Redesigning a minibinder against a DsbD N-terminal domain protein

The target was the thiol:disulfide interchange protein DsbD N-terminal domain-containing protein from Mucilaginibacter sp. PPCGB 2223.

Target sequence: MFLALLCCCQTICLGQILKPVKWSYASKKLDEHHAVIYFKADIDDGWHIYSLNQPDGGPKKTTFVLNRNTGFTANGKPIEPKPKKHFEKAFGIYVYYFEHSVIFQQKILIKKPQTTIKGTLTFMVCNNHQCLSPEDIEFAIPIN

Starting binder sequence: DEARAIRIMQRHLNKVERTLAKDPSEKVKNKLRKETRKLLVRMQGKMPDQNYYDFFMEFKFLLQ

Predicted starting complex, target first:
């Protein structure tokens, strides 16, 4: 009886999770009215995620959607570093992507003290053989 | 509706597979690449992301 349960647990554990991207978050308060929030992706070797700016019909671009809140407003669009570029022959388009590590930034106008920035990030991760389905991750980033 | 969009994508996938089985030349692939890109742009947002990107990867594999 115990051996059969252990086998079932081992089988379940062996095949279920591939997570080649780890997201982490930070904030920096510049003054009483201005802050920056940061989204960092750590990306396993051989995998990549996509730029905020992609042509239609290509892979799923990375996005950050901030929930509306009276405590802040977004100050402009998210900022990305310069992406790498690859010609995707199958569709005749250039795709723009990141490997290893990338930090995205969002400037914030603070309207109330003790504000927490909540929202959803969306990304798609691929290697040379497969892509995982686009994933939505909820985030909550305090400004302190 | 979403079911119609999925049927359109599946029909095109079947066409690509049959066409390449007869003639996998770069000339035929280039024609299919252009048609497939137009379809992907038209169908974006018309079905769940899971279905759309499953089709996207099938086309990429066949047409690379």
């Amino acid at each position: 009886m115990f051996l059969a349960l252990l086998c079932c647990c081992q089988t379940i554990c062996l095949g279920q999770i591939l997570k080649p991207v780890k997201w982490s978050y930070a904030s920096k308060k510049l003054d009483e009215h201005h802050a920056v929030i940061y989204f960092k992706a750590d990306i396993d070797d051989g995998w990549h995620i996509y730029s905020l700016n992609q042509p239609d019909g290509g892979p799923k671009k990375t996005t950050f959607v901030l929930n509306r809140n009276t405590g802040f407003t977004a100050n402009g669009k998210p900022i990305e570093p310069k992406p790498k570029k690859h010609f995707e022959k199958a569709f005749g388009i250039y795709v723009y992507y990141f490997e290893h590590s990338v930090i995205f930034q969002q400037k914030i106008l603070i309207k109330k003290p003790q504000t927490t920035i909540k929202g959803t990030l969306t990304f798609m991760v691929c290697n040379n053989h497969q892509c995982l389905s686009p994933e939505d991750i909820e985030f909550a980033i305090p400004i302190n | 509706d979403e079911a119609r969009a999925i049927r359109i994508m599946q029909r095109h996938l079947n066409k690509v597979e049959r066409t390449l089985a007869k003639d996998p030349s770069e000339k035929v692939k280039n024609k299919l690449r252009k048609e497939t890109r137009k379809l992907l742009v038209r169908m974006q947002g018309k079905m769940p992301d899971q279905n759309y990107y499953d089709f996207f990867m099938e086309f990429k594999f066949l047409l690379q």

Every structure and every change in binding described here was predicted by a computational model, and none was measured.

The first trial introduced R37V/Q44R into the binder, and binding was predicted to weaken. Binder Arg37, on helix 2, had hydrogen-bonded to the backbone of target Asp56 and rested against Ile93. Valine gave up both and touched target Phe91 instead. In the binder's loop, Arg44 traded glutamine's backbone bond to target Gly57 for one to Gly58, but brought a positive charge near target Lys60. Either replacement could have hurt, and the starting design remained the running best.

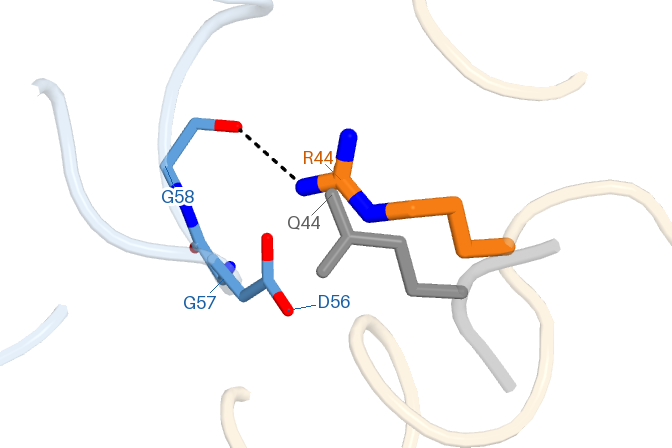
Q44R, with the old side chain in gray, the new one in orange, and target Asp56, Gly57 and Gly58 in blue. Throughout, dashed lines are the polar contacts of just the one model drawn; some don't hold up in repeat predictions, and the text doesn't count them.

Variant R37K/F56L, scored against the target, showed a large loss in predicted affinity. Binder Lys37 bonded to the backbone of target Gly92 instead of Asp56. On helix 3, Leu56 still met target Gly58 and Phe91 but missed Pro59, which phenylalanine had covered. The salt bridge from binder Glu26 to target Lys89 also disappeared, leaving several possible causes.

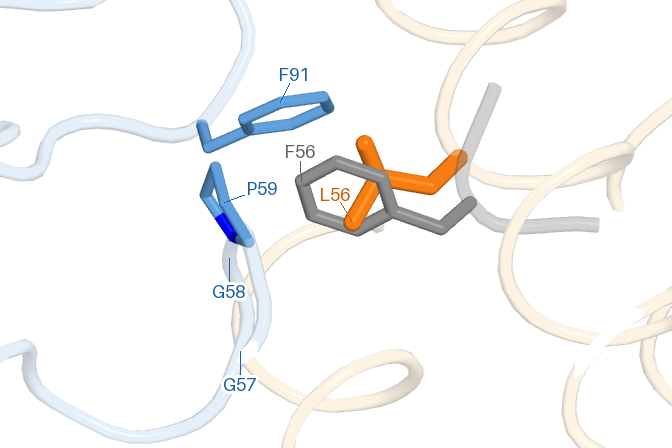
F56L beside target Gly58, Pro59 and Phe91.

The way I read the prediction, Q64N was a loss for binding. The binder's last residue only grazed target Ala90 as glutamine, and stayed just as marginal near Glu88, Lys89 and Ala90 as asparagine. Some packing was even gained elsewhere, so the contacts did not explain this result.

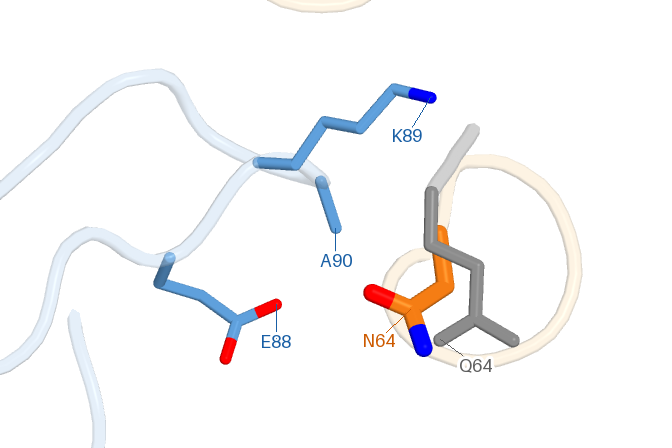
Q64N near target Glu88, Lys89 and Ala90.

Per the model, R37Y boosted affinity for the target. Binder Tyr37 preserved arginine's bond to the backbone of target Asp56 and its contact with Ile93, while also lying against Gly57 and Phe91. A ring tipped with a hydroxyl plausibly suited a patch where exposed backbone adjoined hydrophobic side chains. This design became the running best.

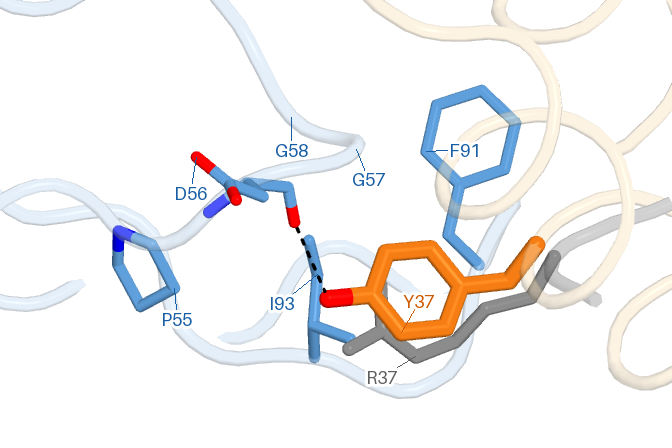
R37Y among target Asp56, Gly57, Phe91 and Ile93.

With the running best as the baseline, L40S/V41R kept predicted affinity about level. On binder helix 2, Ser40 lost leucine's contact with target Phe91 but hydrogen-bonded to the Gly57 backbone. Binder Arg41 settled against target Asp56 and Gly57, which valine had only brushed. The gains may have offset the losses, and the pair was not kept.

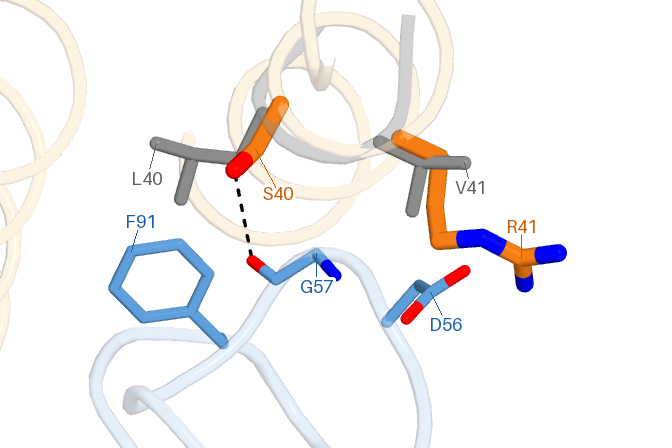
L40S/V41R with target Asp56, Gly57 and Phe91.

Here was the call for Y37S: predicted binding was essentially flat. Binder Ser37 let go of target Asp56, Gly57 and Ile93, but stayed against Phe91 and bonded to its backbone. Binder Tyr53 also gained a backbone bond to target Lys60. Apparently a large ring was dispensable when other contacts compensated. Tyr37 stayed in the binder.

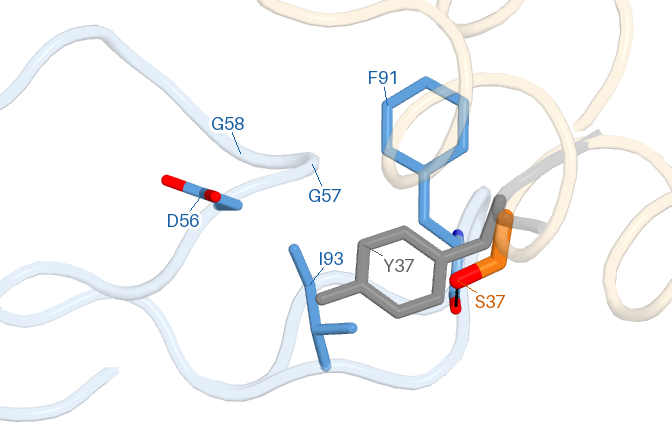
Y37S alongside target Asp56, Gly57, Phe91 and Ile93.

When L40F/Y53I was introduced, binding was predicted to stay about the same. Binder Phe40 touched target Gly57 and Phe91, just as leucine had. On helix 3, Ile53 kept tyrosine's contacts with target Met124 and Pro134, but exchanged Pro59 and Lys60 for Cys131 and Ser133. New hydrogen bonds from binder Gln50 and Tyr52 may have helped balance the exchange. Neither replacement was carried forward.

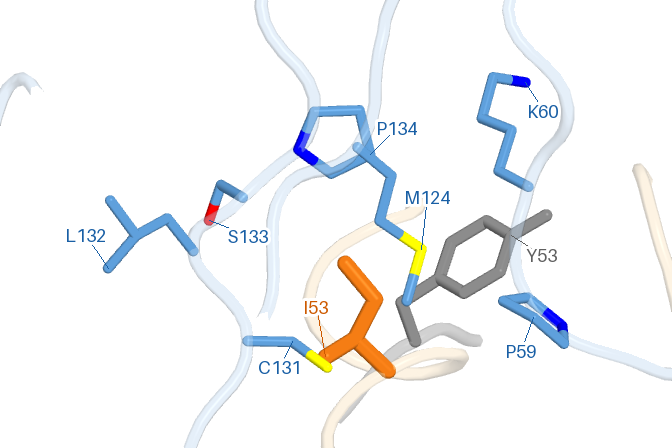
Y53I with target Pro59, Lys60, Met124, Cys131, Ser133 and Pro134.

Variant M57F/F61K, scored against the target, gave a gain in predicted affinity. On binder helix 3, Met57 had been resting on target Cys131, whereas phenylalanine spread across His129, Gln130 and Cys131. Binder Phe61 had covered that histidine and glutamine, and Lys61 made no lasting contact. In effect, the job of covering this target loop passed to a ring one helical turn away. This trial could not divide the credit, and both replacements entered the running best.

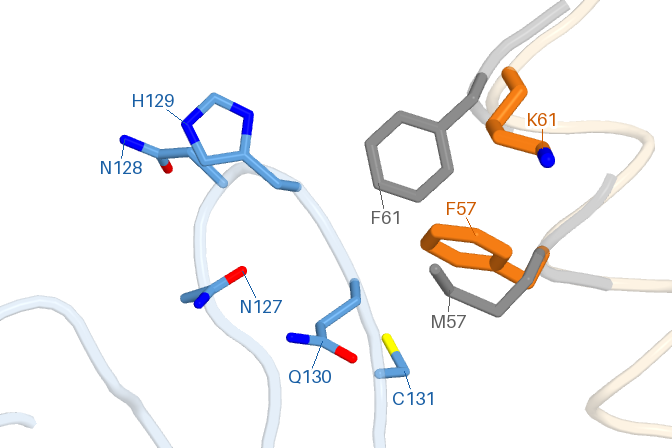
M57F/F61K beside target His129, Gln130 and Cys131.

As I read the model, F57L was a loss for binding. Binder Leu57 held on to target Cys131 and reached Met124, but left His129 and Gln130. Since leucine is also hydrophobic, the result suggested that this loop favored the reach and flat face of the ring. The binder kept Phe57.

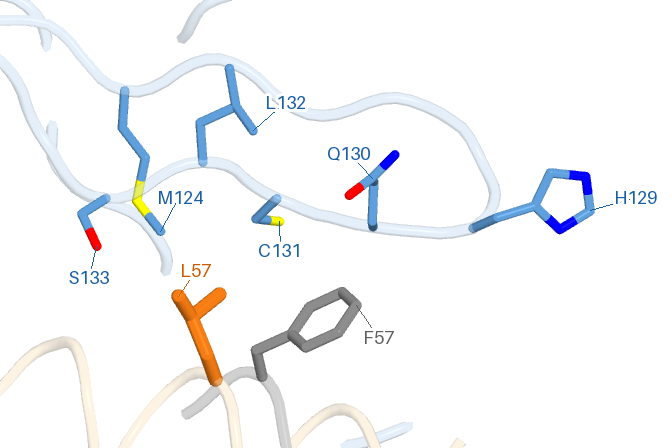
F57L with target Met124, His129, Gln130 and Cys131.

Per the model, E26D/D49N sharply lowered affinity. Glu26, on binder helix 2, had formed a salt bridge with target Lys89, and the shorter aspartate found no stable partner despite carrying the same charge. Asp49, on binder helix 3, had paired with target Lys60, while neutral asparagine merely leaned on Pro134. Losing reach at one lysine and charge at the other was the likely cost, though their shares were unresolved.

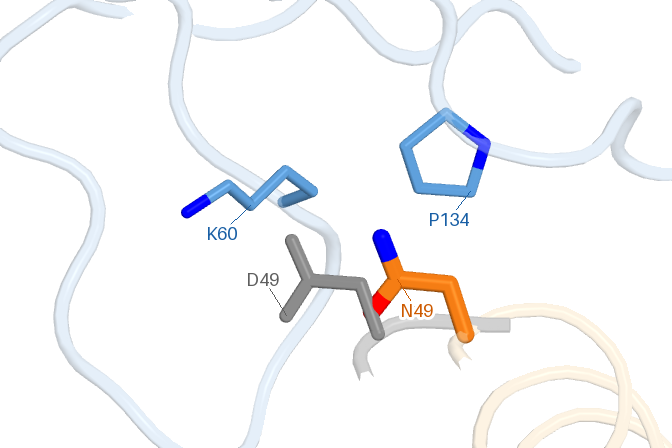
D49N near target Lys60 and Pro134.

Against the running best, Y52M/F56Q greatly lowered predicted affinity. Binder Tyr52 had only skimmed target Gly57, but binder Phe56 had sat against target Gly58, Pro59 and Phe91. The variant could not be placed reliably on the target, so there were no new contacts to interpret. My suspicion fell on putting a polar amide where the buried face of that ring had been, but the replacements were not tested apart.

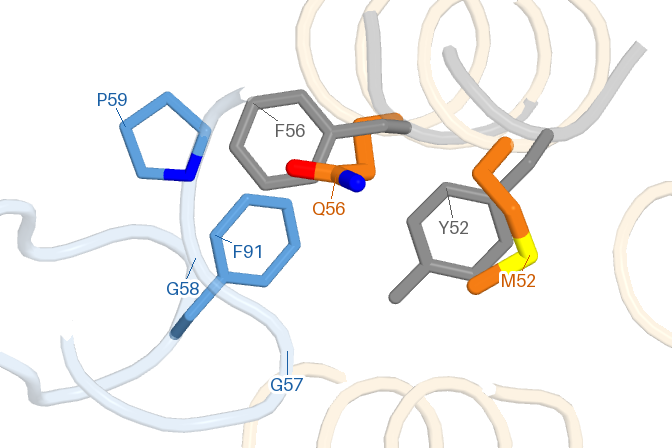
Y52M/F56Q laid onto the earlier design's pose, with target Gly57, Gly58, Pro59 and Phe91.

The call for Q44R/F57T was that predicted binding went down. This time binder Arg44 formed a salt bridge with target Asp56, in place of glutamine's bond to the Gly57 backbone. Binder Thr57, however, hardly reached target Met124 and Cys131 and left His129 and Gln130 behind. The new charge pair apparently could not make up for what was lost.

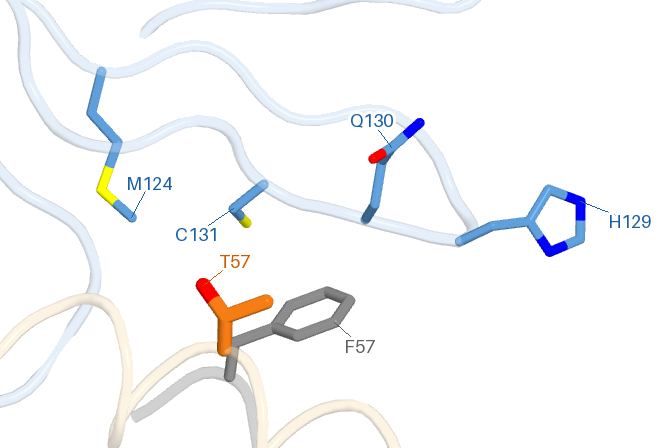
F57T near target Met124, His129, Gln130 and Cys131.

With F57V/L63I in the binder, binding was predicted to weaken greatly. Of phenylalanine's partners on the target, Val57 retained only Cys131. Near the end of helix 3, binder Ile63 kept leucine's contact with target Ala90 and added Phe91. The outcome fitted the other small side chains at position 57, although a cost from placing beta-branched residues in a helix was also possible.

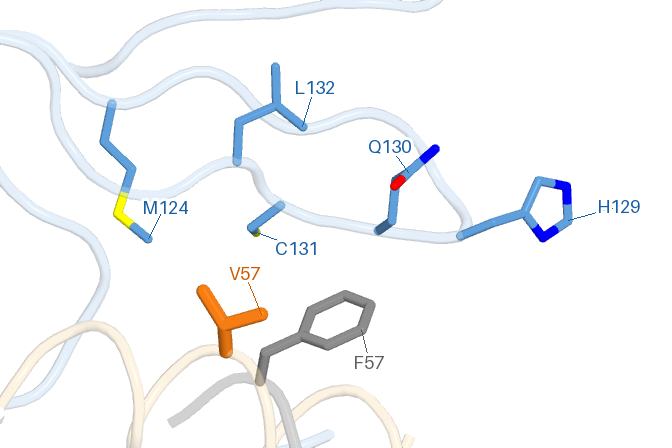
F57V alongside target His129, Gln130 and Cys131.

Variant K60H came out with a loss in computed affinity. The binder's Lys60, on helix 3, had lain along target Glu88, Ala90 and Phe91 and formed a salt bridge with Glu88. Histidine kept the packing but, being mostly uncharged, offered a hydrogen bond instead. Binder Phe57 also slipped away from target His129 and Gln130, so the cost may have extended beyond the charge pair.

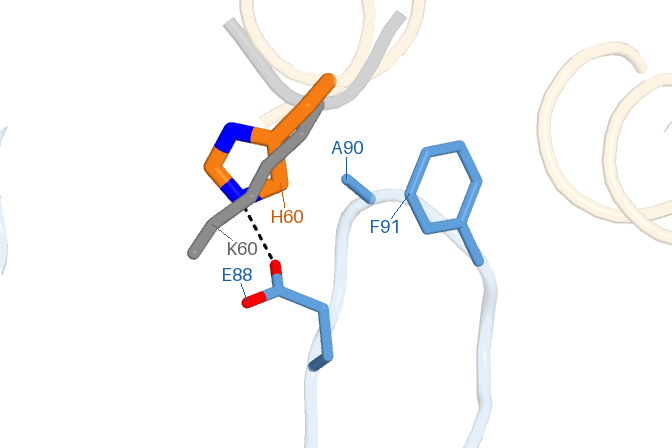
K60H with target Glu88, Ala90 and Phe91.

The way I saw the prediction, F59Y/K60F was a loss for binding. Binder Tyr59 met target Phe91 just as phenylalanine had. Binder Phe60 covered the same target residues as lysine but could not pair with the charge of Glu88. Together with the histidine trial, this suggested that packing alone did not replace a positive charge here.

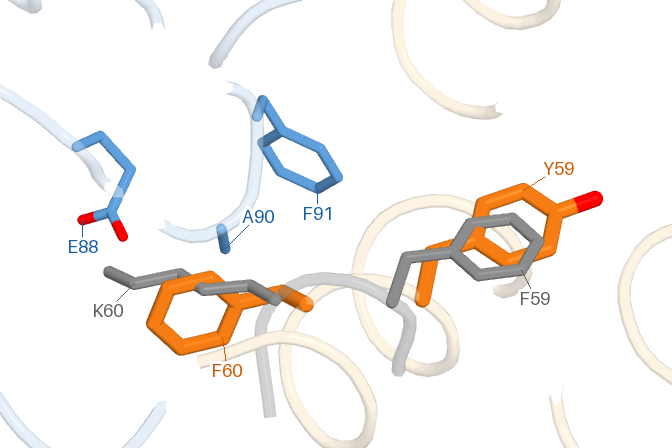
F59Y/K60F beside target Glu88, Ala90 and Phe91.

According to the model, R33K lowered affinity by a wide margin. Like arginine, Lys33 on binder helix 2 bonded to the backbone of target Lys89 and lay against Lys89 and Ala90. It even avoided arginine's close approach to that lysine's positive charge. Yet the salt bridge from binder Glu26 to target Lys89 vanished. I inferred that arginine helped hold the neighboring pair in position.

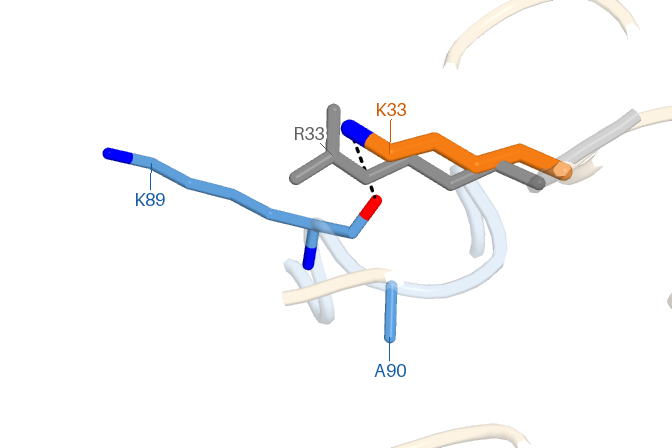
R33K next to target Lys89 and Ala90.

Relative to the running best, R33I/L63A steeply lowered predicted affinity. Binder Ile33 touched target Ala90 and Phe91, but its side chain could not bond to the Lys89 backbone, and the binder's Glu26 again lost its salt bridge. Binder Ala63 still reached target Ala90. That pointed toward position 33, though trimming the leucine may have contributed.

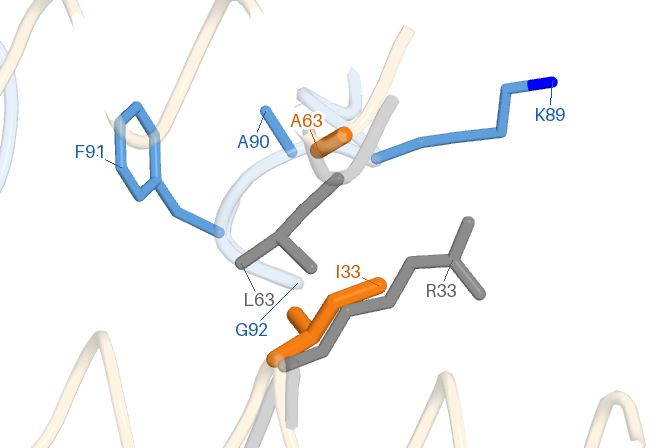
R33I/L63A with target Lys89, Ala90 and Phe91.

Here was the call for A21K/F56Y: predicted binding was up. Position 21, on binder helix 1, had no persistent contact with the target as either alanine or lysine. Binder Tyr56 sat against target Gly58, Pro59 and Phe91, as phenylalanine had. The aromatic packing survived, but the contacts did not reveal why the pair helped or which replacement mattered. Both joined the running best.

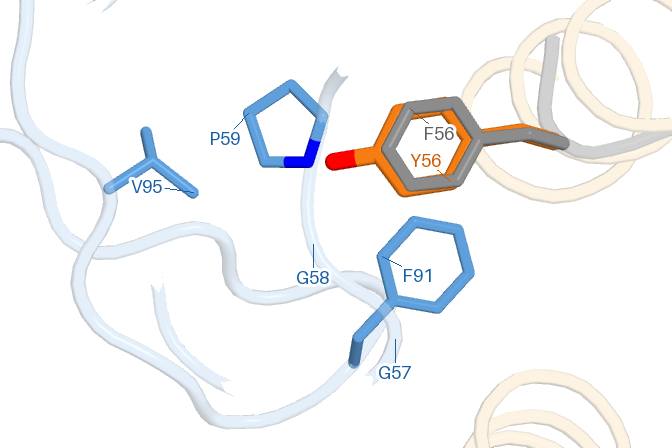
F56Y among target Gly58, Pro59, Phe91 and Val95.

When L40A/V41A was introduced, binding was predicted to weaken severely. Binder Leu40 had rested on target Phe91, and binder Val41 on target Asp56. The alanines were left with only glancing contacts around target Asp56 and Gly57. Unlike the earlier serine and arginine pair, they supplied neither a hydrogen bond nor a long side chain in return, which may explain the difference. The pair was not kept.

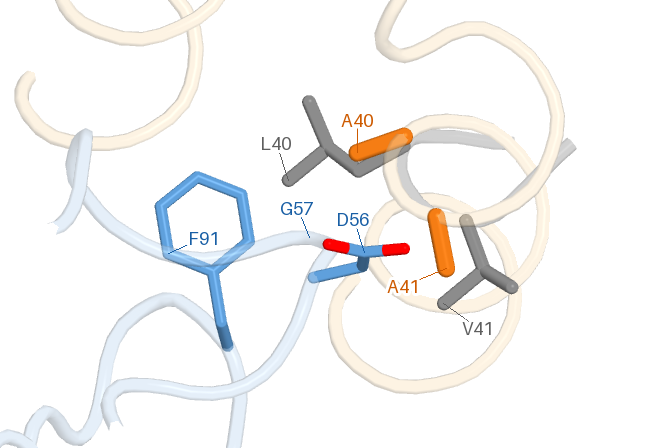
L40A/V41A near target Asp56, Gly57 and Phe91.

The best design overall therefore carried A21K/R37Y/F56Y/M57F/F61K. It was predicted to bind far better than the starting design, and its interface was modelled with confidence.

Final binder sequence: DEARAIRIMQRHLNKVERTLKKDPSEKVKNKLRKETYKLLVRMQGKMPDQNYYDFYFEFKKLLQ

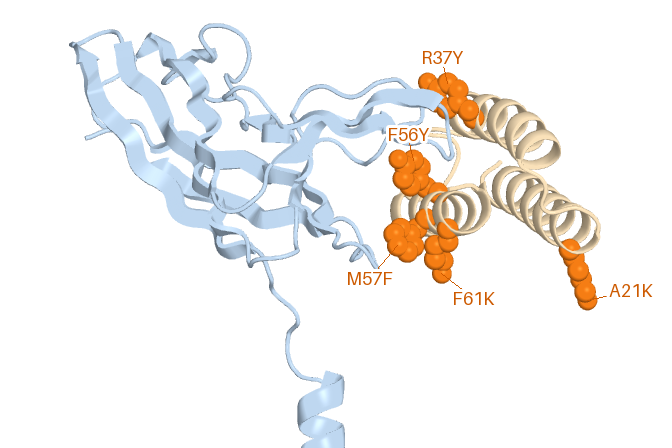
The whole final complex, with the target in pale blue, the binder in pale orange and the side chains that differ from the start as orange spheres.

So what did this target want from a binder? The predictions favored aromatic side chains against its loops: binder Tyr37 between the target's Asp56 backbone and Phe91, tyrosine or phenylalanine at binder position 56 over target Gly58, Pro59 and Phe91, and binder Phe57 across target His129 to Cys131. Binder Thr36, Leu40 and Phe59 completed the packing around target Phe91. There was some latitude, since serine at binder position 37 held level, as did certain paired replacements at 40, 41 and 53.

Around that packing, the predictions favored well-placed charges: binder Glu26 for target Lys89, with binder Arg33 alongside, binder Asp49 for target Lys60, and binder Lys60 for target Glu88. The binders they disfavored had shortened or neutralized those side chains, lacked a ring at 56 or 57, or carried alanine at both 40 and 41. Keeping the charge was no guarantee, for every variant that lost the salt bridge to target Lys89 was predicted to bind far more weakly.